# A nanobody against a sigma-70 region 4 protein from Acinetobacter

A tryptophan on one of the target's helices offers its broad indole ring to all three binding loops of a nanobody. The target is an RNA polymerase sigma-70 region 4 domain-containing protein from Acinetobacter, and its largely helical site mixes hydrophobic and charged residues. Every structure and outcome here is a computed prediction, untested by experiment.

Target sequence: MEQNLPTTAEKLKQKSAERKQWLLDNQHALLSHDLTIKEISQKFNLTQSQIKWARIDLKKLLNIPKKPLAIVWVRAHQADLEQLSHVELQNKYQMTQGQVRHALRVLKKLKQNET

Starting nanobody: QVQLQESGGGLVQAGGSLRLSCAASGGSIEYLVMAWFRQAPGKAREFAAGISSLADYTDYEDSVKGRFTISRDNAKNTMYLQMNSLKPEDTAVYYCAAVDGVISSRPDNPSDINYWGKGTQVTVSS

A model of the two together, with the target as the first chain:
């Protein structure tokens, strides 16, 4: 019995997920302050244009909140949310005041459910 | 298969503006590098503008920088090219193009393209 082959739409979604994971797995090298673009290009055996686009996409990916107010993000940053002022949180995480308030609301809900 | 369909071409006076649209079906453009290529009479099909899949980083051929703006609306699965200050040398068939690779850059050559639209004619009269 043959397995179902992925549709074009499924293949595109899979390729997008692979790119995102590759960017995350290699973020330290791609964003290194110790290496030039040429050196990063040689490390990955990619053109400098490919590295430039990868760095741009990675910076977007790291700054796009995958729901930065989602449960996973809030749990990972709970100590800072409990200890830092709103202004400090905005500056450290490049968040708006509204995003900070939402994150704190999510944290409060999480603590209530755990109690 | 991704299918691309351009619209918005036509005849316009020099100095005028047009907005091209590229509607996609069979796959989401949010996963694609999207581009516009153009082919003037008697010339090769050449890159004009591109937009990256994640950051919406845009890049342009030098001759159109500052006059053309590429954009996309992922909710409508549609890419756009706003063309301002049009010149007779902008006369060409404009093609919607897409790349579905994991590693991407500006698609400088037609051979880099995985999916093509049928093209729309833009004619700029003096």
């Amino acid at each position: 019995m043959e397995q179902n082959l992925p549709t074009t739409a499924e293949k595109l979604k899979q390729k997008s997920a692979e790119r995102k994971q590759w960017l995350l797995d290699n973020q330290h090298a791609l964003l290194s302050h110790d290496l030039t673009i040429k050196e990063i290009s040689q490390k990955f055996n990619l053109t400098q244009s490919q590295i430039k686009w990868a760095r741009i996409d990675l910076k977007k990916l790291l700054n796009i909140p995958k729901k930065p107010l989602a449960i996973v993000w809030v749990r990972a940053h709970q100590a800072d949310l409990e200890q830092l002022s709103h202004v400090e949180l905005q500056n450290k995480y490049q968040m708006t005041q509204g995003q900070v308030r939402h994150a704190l609301r999510v944290l409060k809900k999480l603590k209530q459910n755990e109690t | 298969q991704v299918q691309l369909q351009e619209s918005g071409g036509g005849l316009v006076q020099a100095g005028g503006s047009l907005r091209l649209s590229c509607a996609a079906s069979g796959g989401s453009i949010e996963y694609l590098v999207m581009a516009w290529f153009r082919q003037a009479p008697g010339k090769a099909r050449e890159f004009a503008a591109g937009i990256s899949s994640l950051a919406d980083y845009t890049d342009y051929e030098d001759s159109v920088k500052g006059r053309f703006t590429i954009s996309r609306d992922n909710a409508k699965n549609t890419m756009y090219l706003q063309m301002n200050s049009l010149k007779p040398e902008d006369t060409a068939v404009y093609y919607c193009a897409a790349v579905d690779g994991v590693i991407s850059s500006r698609p400088d050559n037609p051979s880099d393209i995985n999916y093509w639209g049928k093209g729309t004619q833009v004619t700029v009269s003096s």

Numbering is sequential along each chain and follows no antibody scheme. Initially, CDR1 lies against target Leu12, CDR2 surrounds target Asp57, and CDR3 runs past target Lys15, Arg19 and Gln50. All three reach target Trp53. Each variant is made by mutating the incumbent, the best nanobody so far.

## 1. Positions 54 and 105

Tyrosine in place of Leu54, with proline in place of Ser105, gives a predicted loss. The CDR2 leucine rests against target Lys20 and Asp57, and the CDR3 serine against target Ser49 and Gln50. Added bulk or a stiffer backbone could be responsible, but the variant has no reliable pose.

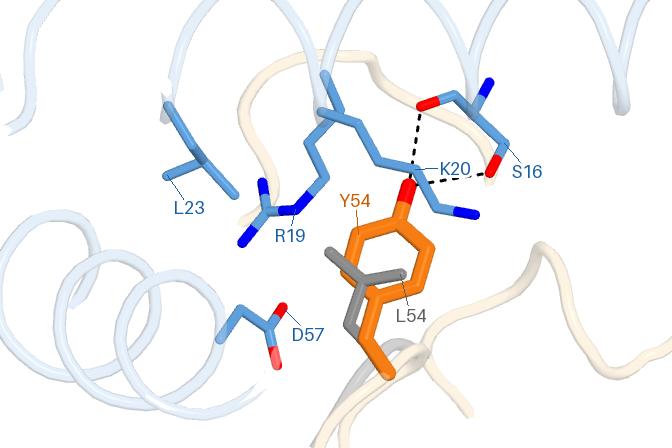
Tyrosine (orange) in place of Leu54 (gray), with target residues including Lys20 and Asp57 (blue). In every panel, a dashed line is a polar contact in that particular model; the text goes by what most predictions agree on, which may be fewer bonds.

## 2. Positions 31 and 102

Leucine in place of Tyr31 and threonine in place of Val102 are together predicted to be very harmful. The CDR1 tyrosine covers target Leu12, Lys13 and Ser16, while the CDR3 valine lies along target Lys15, Glu18 and Arg19. Both mutations plausibly reduce nonpolar packing, although the new contacts are uncertain.

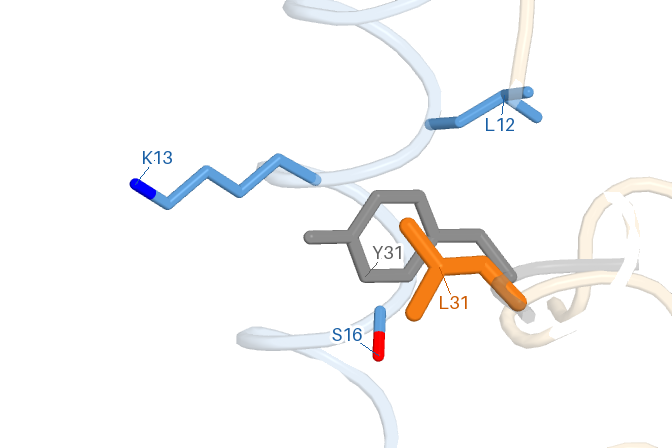
Leucine in place of Tyr31, beside target Leu12, Lys13 and Ser16.

## 3. Positions 31, 52, 103 and 106

This variant puts methionine in place of Tyr31, threonine in place of Ser52, tyrosine in place of Ile103 and aspartate in place of Arg106, for a large predicted loss. Binder Ser52 and Arg106 both touch target Trp53 in the incumbent. With three loops altered, a charge reversed and no dependable pose, the cause stays open.

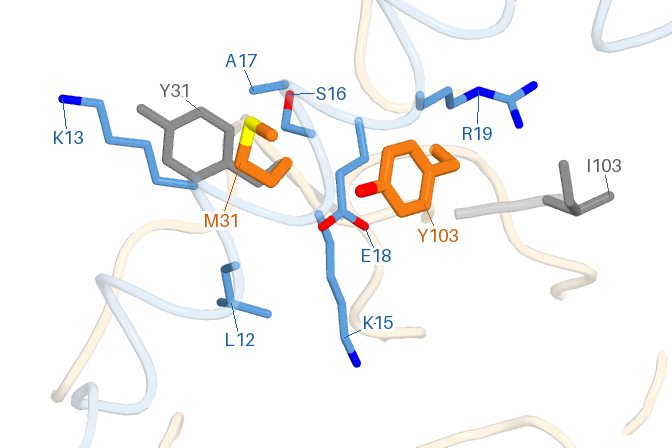
Methionine in place of Tyr31 and tyrosine in place of Ile103, overlaid on the incumbent's pose, with target Leu12, Ser16 and Arg19.

## 4. Positions 33, 57, 100 and 103

Isoleucine in place of Val33, tryptophan in place of Tyr57, tyrosine in place of Asp100 and valine in place of Ile103 bring a large predicted loss. The mutations remove Asp100's salt bridge to target Lys15 and the Tyr57 hydroxyl that bonds to target Lys52. Either could matter, but the variant cannot be placed with confidence.

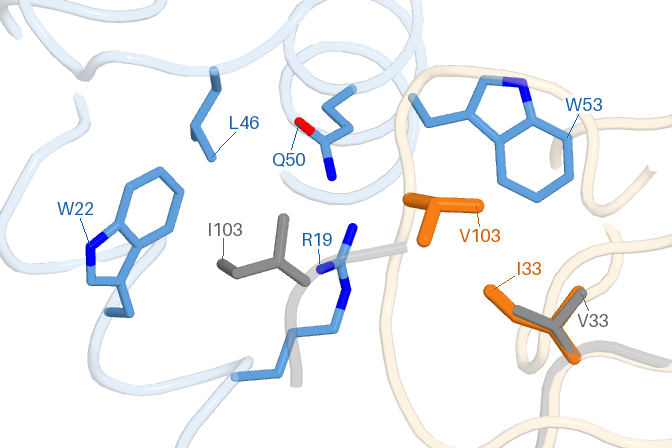
Valine in place of Ile103 and isoleucine in place of Val33, overlaid on the incumbent's pose, with target Trp22, Leu46 and Trp53.

## 5. Positions 32 and 102

With phenylalanine in place of Leu32 and proline in place of Val102, the predicted loss is large. The incumbent's leucine meets target Leu12, and its valine backbone hydrogen-bonds to target Arg19. Without a trustworthy pose, this variant cannot distinguish crowding in CDR1 from constraint in CDR3.

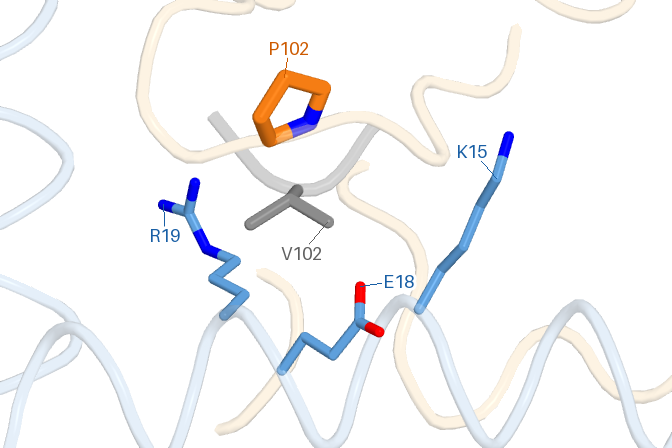
Proline in place of Val102, near target Lys15, Glu18 and Arg19.

## 6. Position 103

Glutamine in place of Ile103 is predicted to be harmless but no better, so the incumbent stays. The isoleucine touches target Trp22, Leu46 and Gln50, whereas glutamine keeps only Trp22. Contacts also shift elsewhere, and new ones, such as binder Asp59 against target Trp53, may compensate.

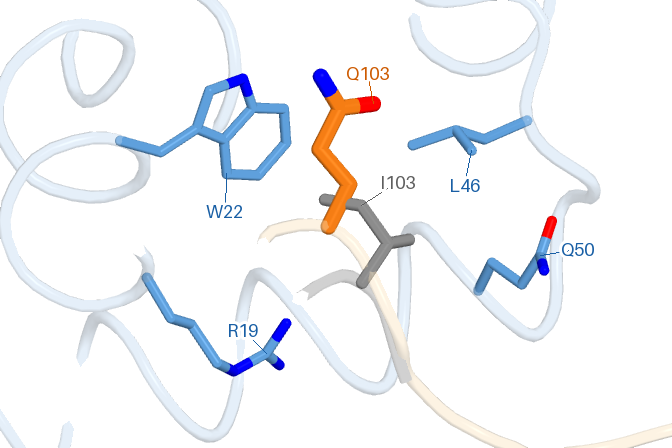
Glutamine in place of Ile103, with target Trp22, Leu46 and Gln50.

## 7. Positions 27 and 115

Glutamine in place of Gly27, paired with histidine in place of Tyr115, is predicted to be very harmful. Both original residues only graze the target near Leu12, and the new pose is uncertain. Direct contacts do not explain the result, which may reflect altered loop shape.

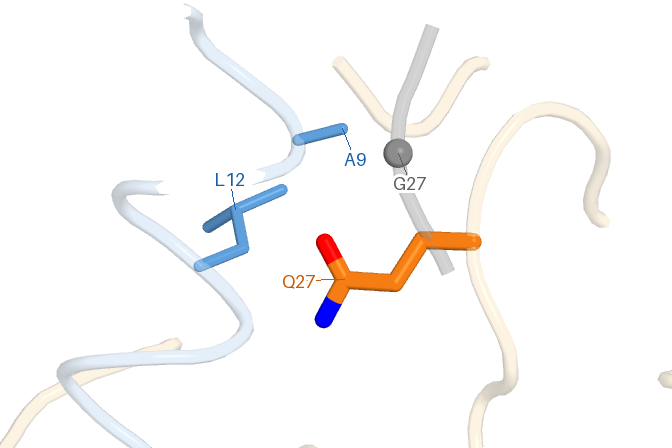
Glutamine in place of Gly27, near target Ala9 and Leu12.

## 8. Positions 33 and 54

Alanine in place of Val33 and isoleucine in place of Leu54 yield a predicted gain, making this variant the incumbent. The alanine largely withdraws from target Trp53. The isoleucine keeps target Lys20 and Asp57, adds Lys60, and bonds to Asp57 through its backbone.

Elsewhere, binder Val2 reaches target Leu12, binder Asp59 meets target Trp53, and binder Ser104 bonds to target Gln50, while some CDR3 packing disappears. The pair may let the nanobody settle differently, and neither mutation can be credited alone.

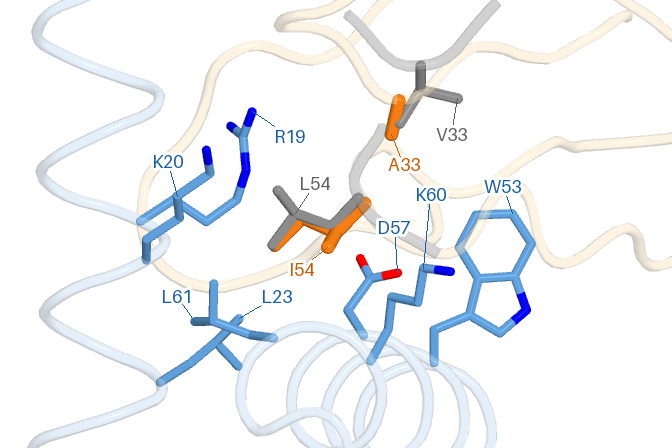
Isoleucine in place of Leu54 and alanine in place of Val33, with target Lys20, Trp53, Asp57 and Lys60.

## 9. Position 54

Tyrosine in place of Ile54 causes a large predicted loss. It forms hydrogen bonds to target Ser16 and reaches Arg19, but gives up Lys60. The backbones of binder residues 54 and 55 both lose their bonds to target Asp57, suggesting that the ring displaces CDR2 from an anchor worth more than the new contacts.

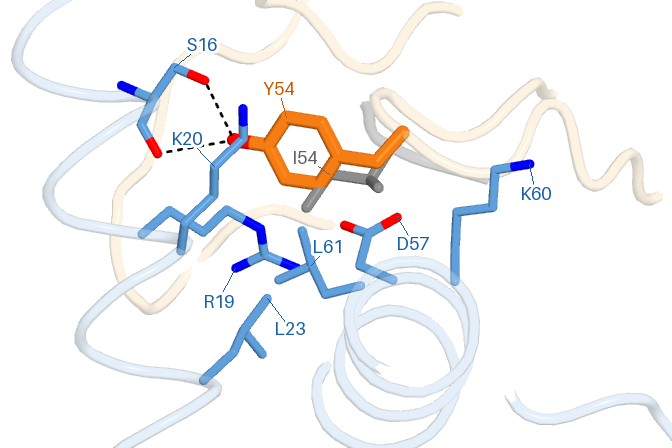
Tyrosine in place of Ile54, with target Ser16, Arg19, Asp57 and Lys60.

## 10. Position 53

Arginine in place of Ser53 is predicted to be helpful and is carried forward. The CDR2 serine hydrogen-bonds to target Asp57. Arginine bonds to that residue through its backbone and also lies against target Arg19. Two positive charges come close, but packing along the long side chains may outweigh their repulsion.

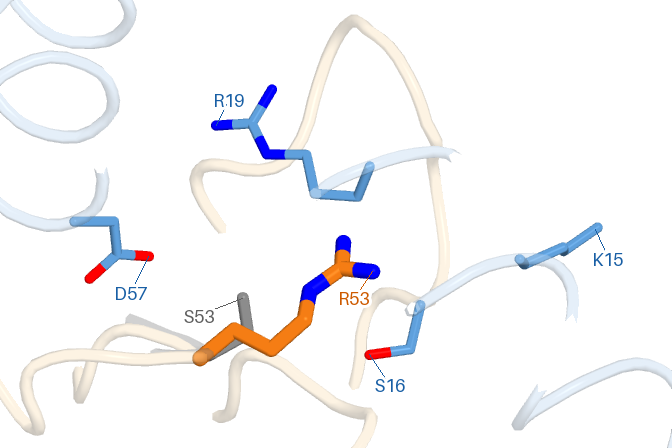
Arginine in place of Ser53, near target Arg19 and Asp57.

## 11. Position 101

Serine in place of Gly101 leaves the prediction essentially unchanged, and the incumbent stands. Either CDR3 residue only brushes target Arg19. A new hydrogen bond from binder Ser105 to that arginine brings no evident benefit.

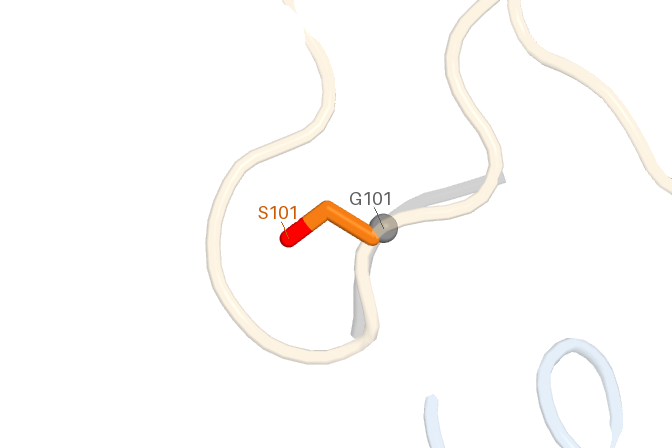
Serine in place of Gly101, with no target residue near enough to draw.

## 12. Positions 31, 52, 57 and 105

Phenylalanine in place of Tyr31, asparagine in place of Ser52, glycine in place of Tyr57 and methionine in place of Ser105 produce a large predicted loss. Glycine removes a ring that covers target Trp53 and Ile56, while asparagine may disturb binder Ser52's bond to target Asp57. No reliable pose settles the matter.

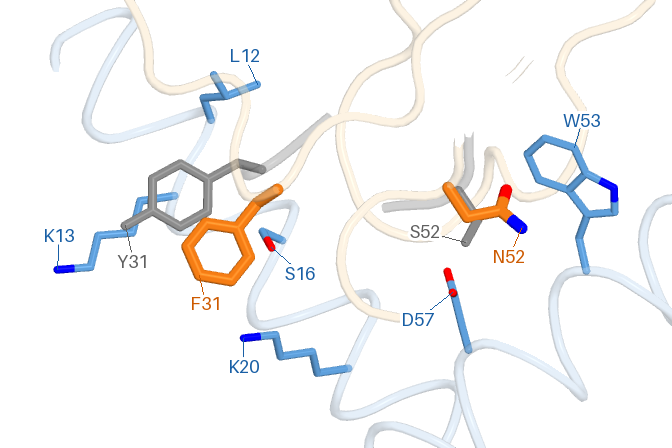
Phenylalanine in place of Tyr31 and asparagine in place of Ser52, overlaid on the incumbent's pose, with target Leu12, Trp53 and Asp57.

## 13. Positions 28, 50, 106 and 107

Arginine in place of Ser28, proline in place of Gly50, tyrosine in place of Arg106 and glycine in place of Pro107 are predicted to be very harmful. The new proline and tyrosine touch target Trp53, but position 107 leaves it, and position 106 loses target Ser49 and Gln50. Binder Ile54 and Ala55 also lose their backbone bonds to target Asp57, again suggesting a dislodged CDR2.

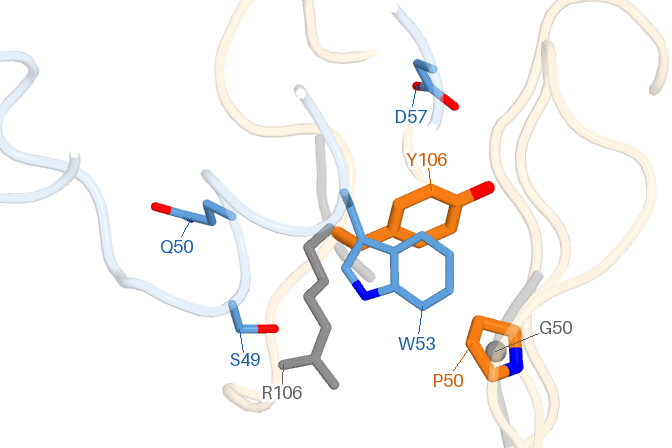
Tyrosine in place of Arg106 and proline in place of Gly50, with target Ser49, Gln50, Trp53 and Asp57.

## 14. Positions 31, 32, 52 and 106

With asparagine in place of Tyr31, phenylalanine in place of Leu32, arginine in place of Ser52 and tyrosine in place of Arg106, a large predicted loss follows. The first two original residues cover target Leu12, and the other two meet target Trp53. Both patches are probably disturbed, though the new arrangement is unresolved.

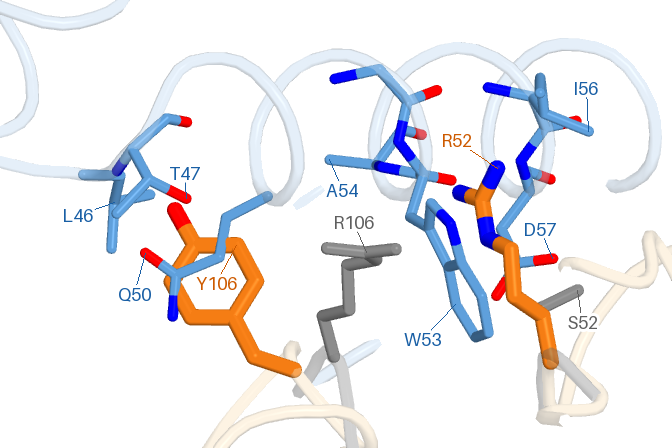
Tyrosine in place of Arg106 and arginine in place of Ser52, overlaid on the incumbent's pose, with target Gln50, Trp53 and Asp57.

## 15. Positions 27 and 50

Alanine in place of both Gly27 and Gly50 is predicted to be very harmful. Glancing contacts become packing against target Leu12 and Trp53, respectively, while binder Asp59 leaves that tryptophan. These changes hardly explain the loss. One or both positions may need glycine's small size or backbone freedom.

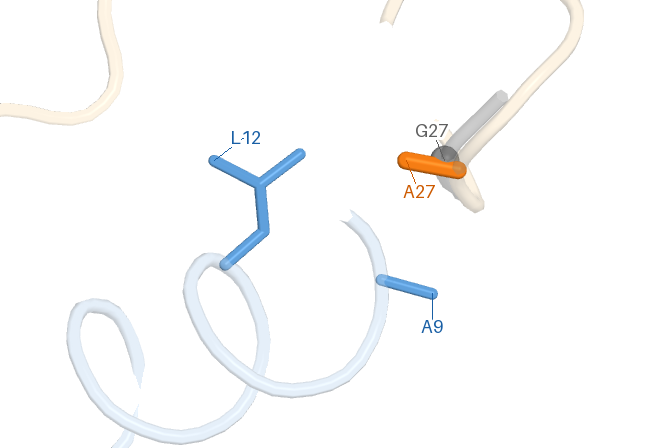
Alanine in place of Gly27, beside target Ala9 and Leu12.

## 16. Positions 53 and 102

Isoleucine in place of Arg53 and alanine in place of Val102 give a predicted loss. Isoleucine still touches target Arg19 but lacks the backbone bond to target Asp57, and alanine no longer reaches target Glu18. Relief of the charge repulsion apparently fails to repay these losses.

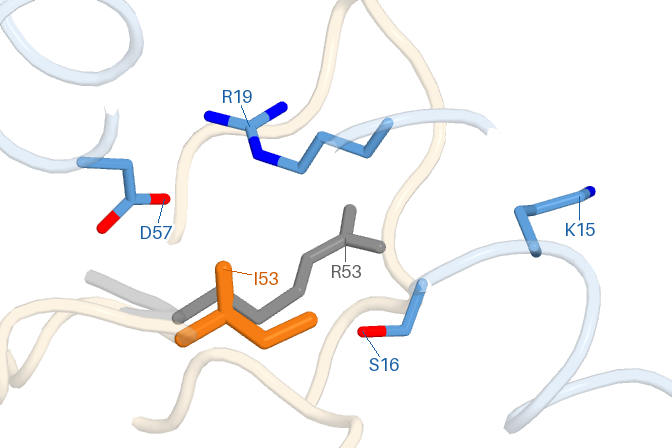
Isoleucine in place of Arg53, near target Arg19 and Asp57.

## 17. Positions 101, 102, 104 and 105

Serine in place of Gly101, proline in place of Val102, leucine in place of Ser104 and glycine in place of Ser105 bring a predicted gain, and all are kept. Proline preserves the contact with target Glu18 and the backbone bond to target Arg19. The other three make only marginal contact, and position 104 loses its bond to target Gln50.

Contacts do not explain the gain, which may come from a better CDR3 shape. Proline's acceptance here hints that phenylalanine was the difficulty in variant 5, although the backgrounds differ.

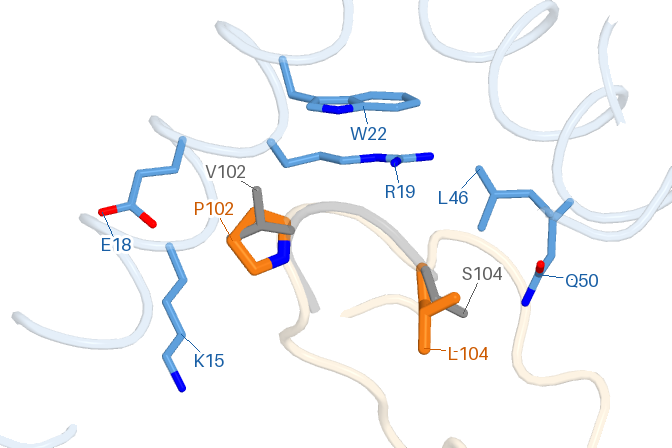
Proline in place of Val102 and leucine in place of Ser104, with target Glu18, Arg19, Leu46 and Gln50.

## What the target favors

Variant 17 is the best design overall, with a confidently modelled interface and a large predicted gain over the start. It carries Ala33, Arg53, Ile54, Ser101, Pro102, Leu104 and Gly105.

Final nanobody: QVQLQESGGGLVQAGGSLRLSCAASGGSIEYLAMAWFRQAPGKAREFAAGISRIADYTDYEDSVKGRFTISRDNAKNTMYLQMNSLKPEDTAVYYCAAVDSPILGRPDNPSDINYWGKGTQVTVSS

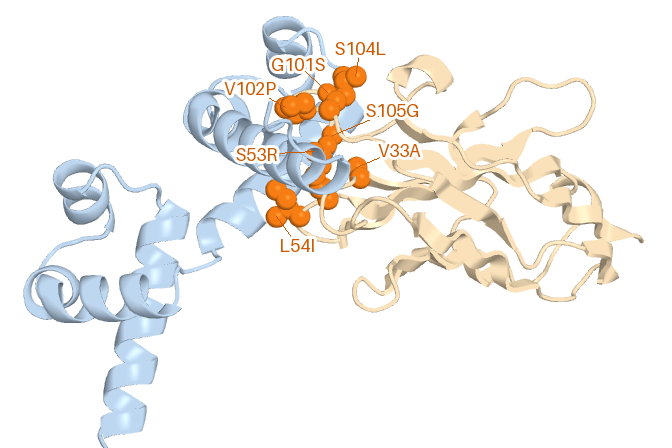
The final complex, with the target pale blue, the binder pale orange and side chains changed from the start as orange spheres.

The predictions favor a CDR2 that surrounds target Asp57 with hydrogen bonds, from a small polar Ser52 and the backbones of residues 53 to 55. A long arginine suits binder position 53, and a branched aliphatic side chain suits 54.

Target Trp53 is enclosed by binder Ser52, Tyr57, Asp59, Arg106 and Pro107. The binder's aromatic Tyr31 and aliphatic Leu32 cover target Leu12, and its acidic Asp100 pairs with target Lys15. These appear worth keeping, although none is tested alone. Binder residues 102 and 103 hold target Arg19 through their backbones, with valine or, in the final loop, proline at 102, and isoleucine or glutamine at 103.

The predictions disfavor tyrosine at binder position 54, combinations that replace Gly27 or Gly50, and new contacts made at the expense of the backbone bonds to target Asp57.